Researcher: The starting design is a 79-residue minibinder against a YdhG-like domain-containing protein from Gammaproteobacteria.

Target: MQSDIENKFDAYPADARQRLYEIRRLIFEMADELKLGVITEELKWGEASYCSKIGSPIRLDWKEKHPNQVSLFVHCQTQLMETYKELYADRLAFVGKREIQLPLSAPMPLTELRSCIAMALQYHQLKHLPLLGA

Starting design: HNNLTPEEQEEIEEQIAEYRDEIMMYESMIMYLKYQLDKMKESGSASRAAIRETKRRIRMNQMMLKAAKRKLARVEAKQ

How does it sit?

Modeller: It lies mainly on its first helix. Binder Glu14, Asp21 and Glu27 form salt bridges with the target's Arg98, Arg59 and Lys44. Binder Arg20, Ile23, Met24 and, from the second helix, Leu72 gather around the target's Trp45, while Tyr32 and Tyr35 rest against the target's Lys53–Ile54 loop. All structures and outcomes here are computed, with each verdict coming from a predicted interface rather than an experiment.

Researcher: What does Met24His do in the first round?

Modeller: It scores below the parent sequence, the best design so far. Methionine lies against the target's Trp45 and Arg59. Histidine reaches more neighbours and hydrogen-bonds to the target's Ser49, but leaves Trp45, and binder Ser28 loses its hydrogen bonds. A flexible, nonpolar chain probably suits the tryptophan better.

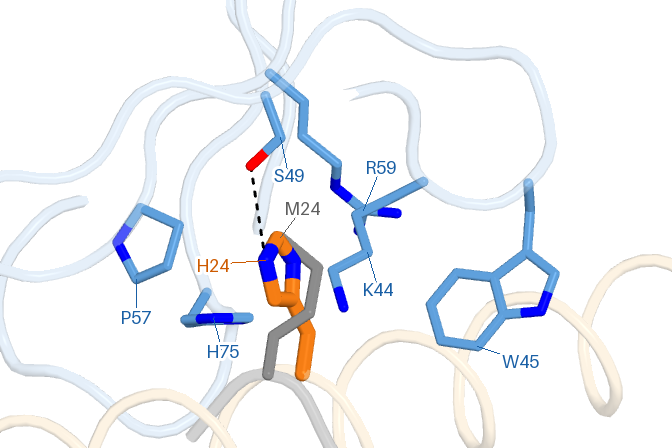
Met24His near target Trp45, Ser49 and Arg59, with the old side chain gray, the new one orange and target residues blue. In every panel, a dashed line is a polar contact in that particular model; only those that persist from model to model count as bonds in the text.

Researcher: And Tyr32Gln?

Modeller: Predicted affinity decreases sharply. Tyrosine covers the target's Ile54 and His124, whereas the glutamine variant has no reliable placement. The broad aromatic surface seems to matter.

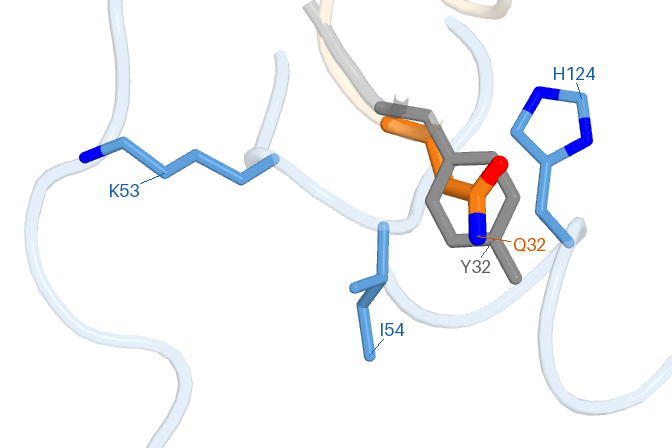
Tyr32Gln with target Lys53, Ile54 and His124.

Researcher: How about Asp21Asn?

Modeller: That comes out far behind in the prediction. Aspartate pairs with the target's Arg59 and Arg98 and hydrogen-bonds to the His75 backbone. Asparagine is similar in shape but neutral, and the binding mode becomes uncertain, which points to the charge.

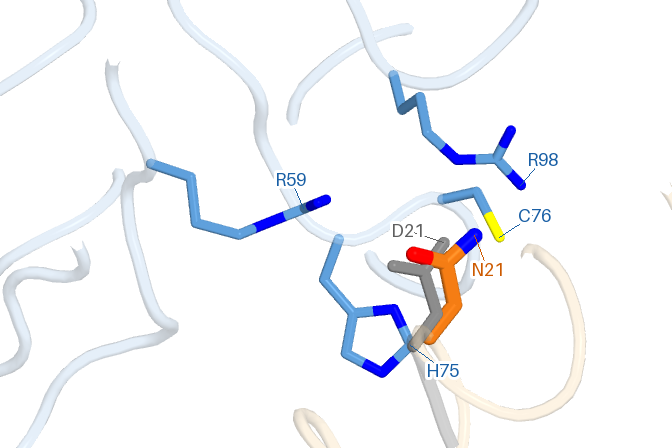
Asp21Asn with target Arg59, His75, Cys76 and Arg98.

Researcher: What happens with Glu27Tyr?

Modeller: It scores far below the parent sequence. Tyrosine cannot replace glutamate's salt bridge to the target's Lys44, a likely reason that no dependable complex emerges.

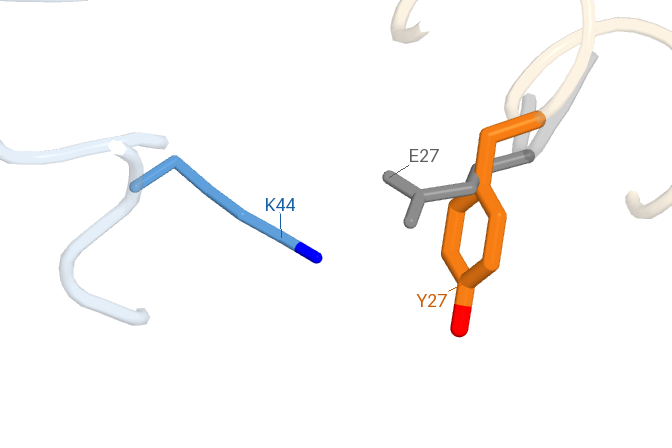
Glu27Tyr beside target Lys44.

Researcher: What about Asp21Pro/Met29Gln?

Modeller: Predicted affinity decreases steeply, and the binder's position is unclear. Proline removes the charge facing the target's arginines and may distort the helix, while glutamine replaces a methionine resting on the target's His124. Their effects cannot be separated.

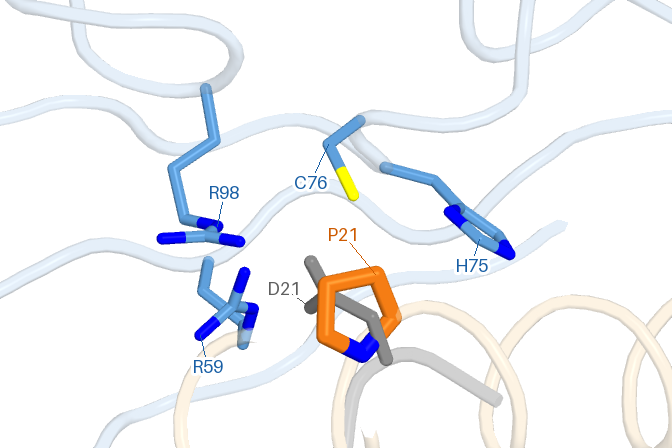
Asp21Pro with target Arg59, His75, Cys76 and Arg98.

Researcher: And Glu27Val/Tyr35Val?

Modeller: The pair comes out well behind in the prediction, with no trustworthy arrangement. The acid facing the target's Lys44 goes, as does the ring against its Lys53 and Ile54. Valine is short and poor at forming helices, so either substitution could contribute.

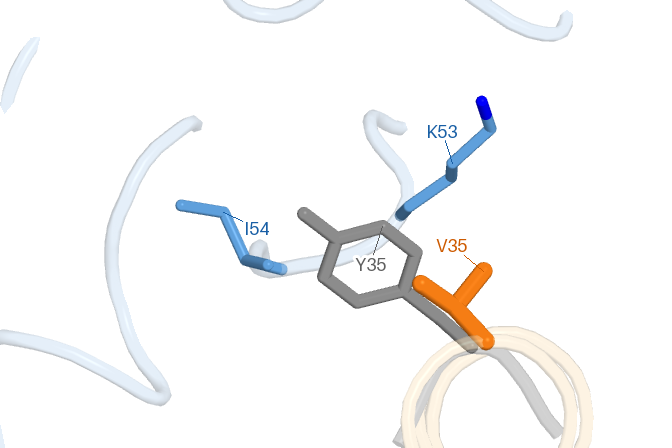
Tyr35Val with target Lys53 and Ile54.

Researcher: How does Asp21Asn/Met24Ile fare?

Modeller: It scores far below the parent sequence and cannot be placed with confidence. Asn21 did that alone, so we learn little about a branched side chain against the target's Trp45.

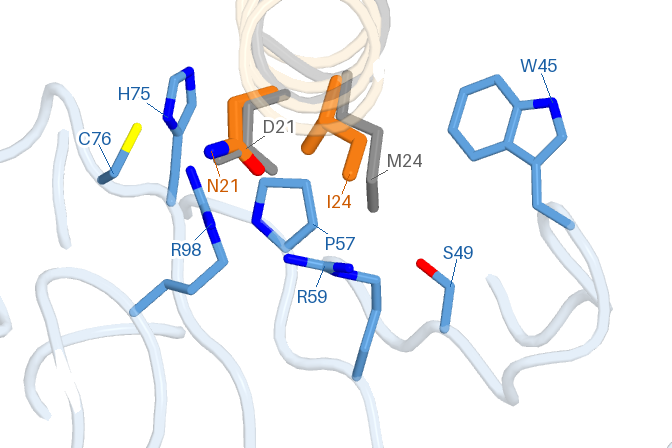
Asp21Asn/Met24Ile with target Trp45, Arg59, His75 and Arg98.

Researcher: What does Met25Asn do?

Modeller: Predicted affinity increases, and Asn25 joins the parent sequence. Methionine touches the target's His75 and Gln77, asparagine only His75. A smaller polar residue may suit this polar loop, though the contacts alone don't explain the gain.

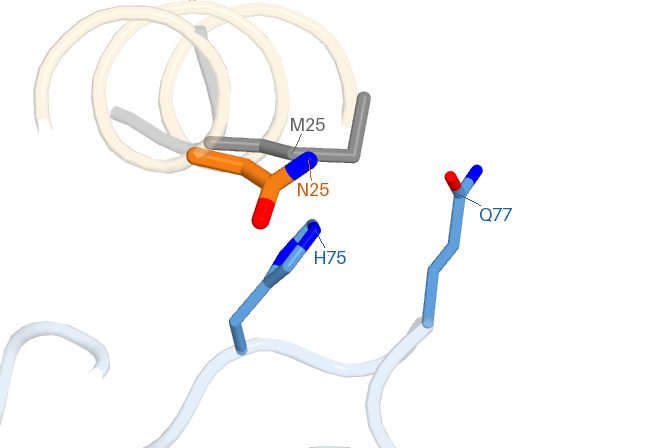
Met25Asn with target His75 and Gln77.

Researcher: And Asp21Thr/Tyr35Gly?

Modeller: In the prediction it comes out far behind, with its docking unresolved. Threonine cannot form salt bridges with the target's arginines, and glycine removes the ring against its Lys53 and Ile54 while probably loosening the helix. Either could be responsible.

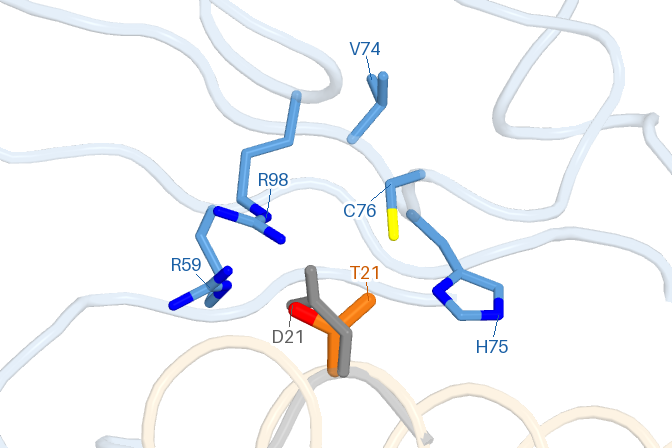
Asp21Thr with target Arg59, His75, Cys76 and Arg98.

Researcher: What about Ser28Asp?

Modeller: Predicted affinity decreases greatly. Aspartate keeps serine's contact with the target's Pro57 and adds a hydrogen bond to its His75. Other hydrogen bonds appear too, but binder Asp21 loses its salt bridge to Arg98, Met31 leaves the target's Lys53, and binder Arg57 approaches the like-charged target Lys127. The larger, charged side chain apparently shifts the whole fit.

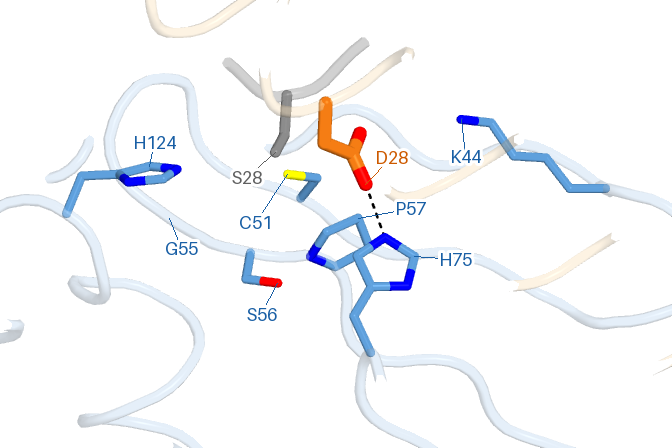
Ser28Asp with target Gly55, Pro57, His75 and His124.

Researcher: How does Glu27Lys do?

Modeller: It scores far below the parent sequence, and no settled complex is predicted. A positive charge replaces the partner of the target's Lys44, presumably turning attraction into repulsion.

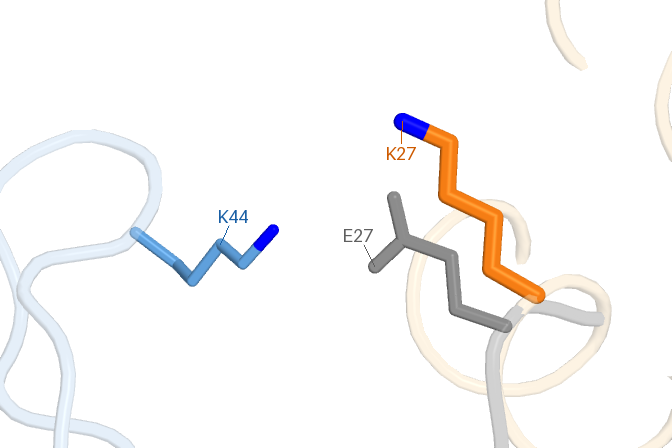
Glu27Lys beside target Lys44.

Researcher: And Glu18Asp?

Modeller: This one comes out ahead in the prediction and is kept. In the parent sequence, glutamate pairs with the target's Lys97. Aspartate pairs with both Lys97 and Arg98, and binder Asp21 gains packing against Arg98. The shorter acid seems better placed to share its charge.

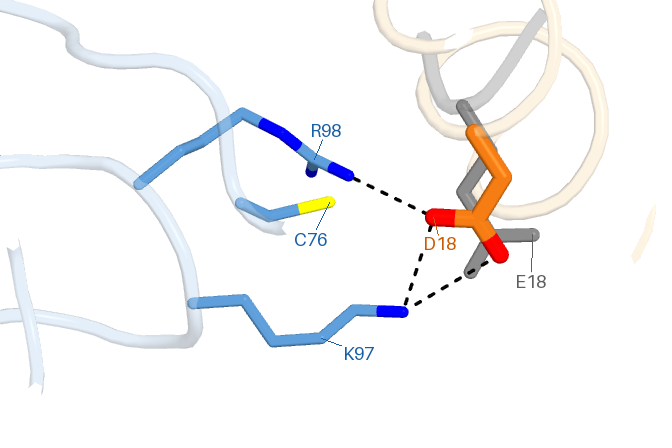
Glu18Asp with target Cys76, Lys97 and Arg98.

Researcher: What does Ile23Val change?

Modeller: Predicted affinity is about the same, so Ile23 stays. Valine still meets the target's Trp45, although binder Asp21 loses its packing against Arg98. One carbon fewer appears tolerable.

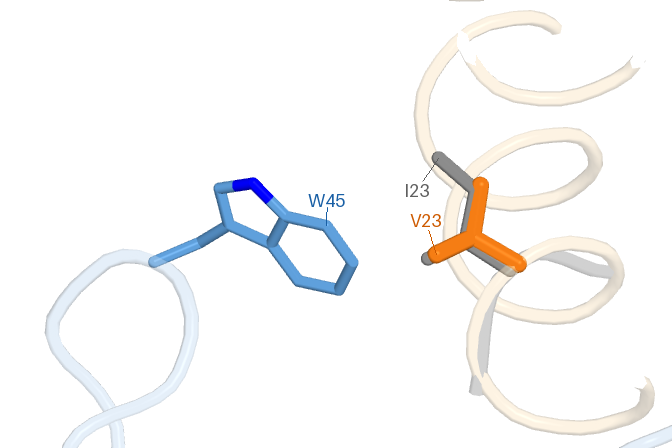
Ile23Val beside target Trp45.

Researcher: And Glu13Gln?

Modeller: It scores roughly level with the parent sequence and is not adopted. Neither side chain makes lasting contact with the target, which probably explains why this charge is dispensable.

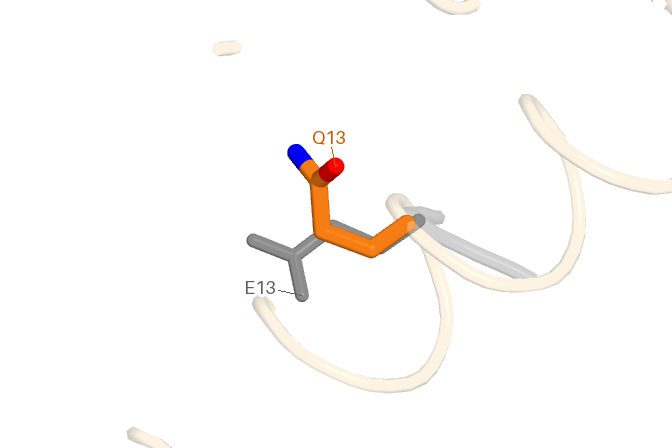
Glu13Gln, with no target residue close enough to draw.

Researcher: What about Ala17Leu/Met31Arg?

Modeller: Predicted affinity increases, and both substitutions are carried forward. Alanine only grazes the target's Arg98, while leucine settles against it. Arginine lies along the target's Lys53, as methionine did. Binder Met24 and Asn25 gain contacts with the target's His75 and Gln77, while Asp21 and Ser28 lose some packing. Leucine's added surface may help, but neither substitution is isolated.

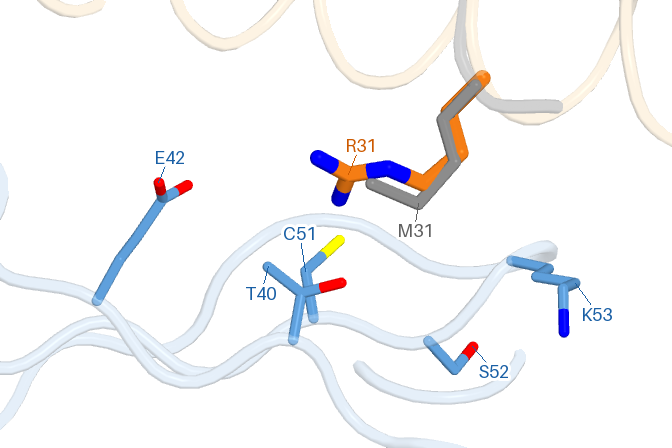
Met31Arg with target Thr40, Glu42, Cys51, Ser52 and Lys53.

Researcher: How does Glu27His fare?

Modeller: It comes out a long way behind in the prediction. Histidine hardly reaches the target's Lys44, and binder Met24 and Asn25 lose contacts with the target's Pro57 and Gln77. Every replacement tried at 27 removes the negative charge, the likeliest common cause.

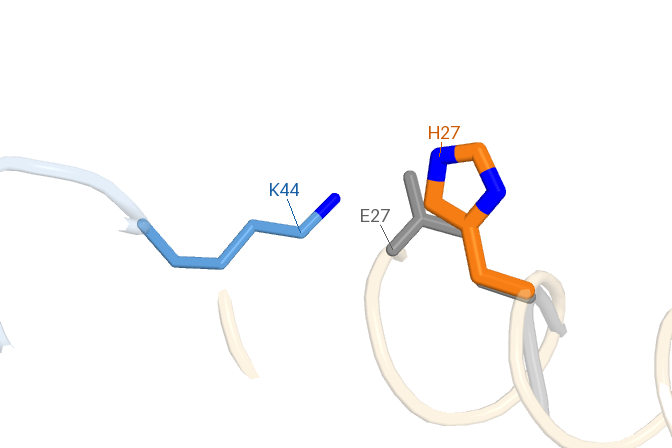
Glu27His beside target Lys44.

Researcher: And Asn25Ser?

Modeller: Predicted affinity is essentially unchanged, so Asn25 remains. Asparagine now touches the target's His75 and Gln77, serine just Gln77. Either small polar residue seems adequate.

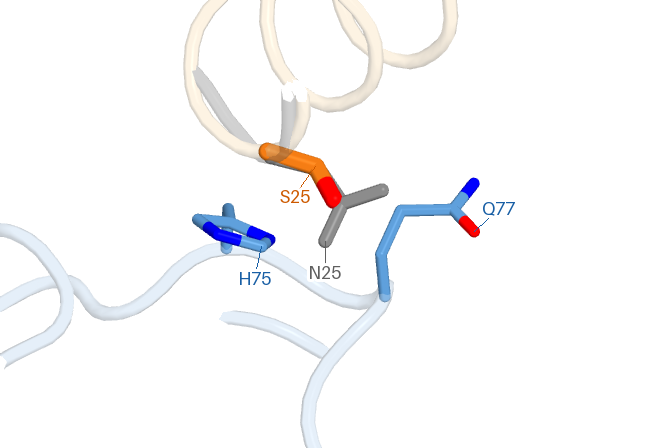
Asn25Ser with target His75 and Gln77.

Researcher: What does Leu17Tyr/Tyr35Pro do?

Modeller: It scores far below the parent sequence, without a credible docked structure. Tyrosine might crowd the target's Arg98 where leucine fits, while proline removes the ring against the target's Lys53 and Ile54 and may kink the helix. The blame cannot be divided.

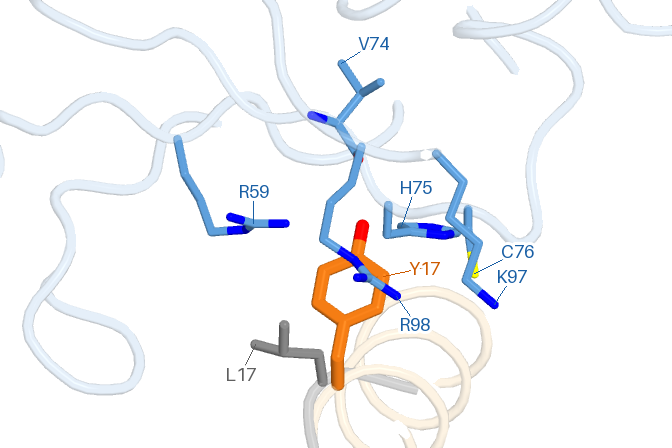
Leu17Tyr with target Arg59, His75, Lys97 and Arg98.

Researcher: Which design is best overall?

Modeller: The one carrying Ala17Leu/Glu18Asp/Met25Asn/Met31Arg. It scores far above the starting design, with a confidently predicted interface.

Final design: HNNLTPEEQEEIEEQILDYRDEIMNYESMIRYLKYQLDKMKESGSASRAAIRETKRRIRMNQMMLKAAKRKLARVEAKQ

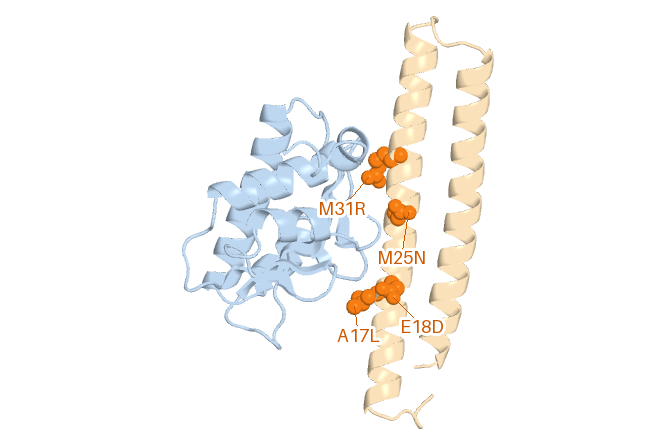
The final complex, with the target pale blue, the binder pale orange and side chains that differ from the start as orange spheres.

Researcher: So what does this target want from a binder?

Modeller: The predictions favor a helix presenting acids to the target's basic residues: Asp21 toward Arg98, Glu27 toward Lys44, and the short Asp18 toward both Lys97 and Arg98. They also favor methionine at binder position 24 and an aliphatic residue at 23 against the target's Trp45, tyrosine at 32 over its Ile54 and His124, and small polar residues at 25 and 28. Leu17 and Arg31 are supported only as a pair, and Tyr35 looks worth keeping, though it is never changed alone.

The predictions disfavor removing the charge at 21 or 27, and placing histidine at 24, aspartate at 28 or glutamine at 32. Proline or glycine within the helix also looks risky, although that evidence comes only from combined substitutions.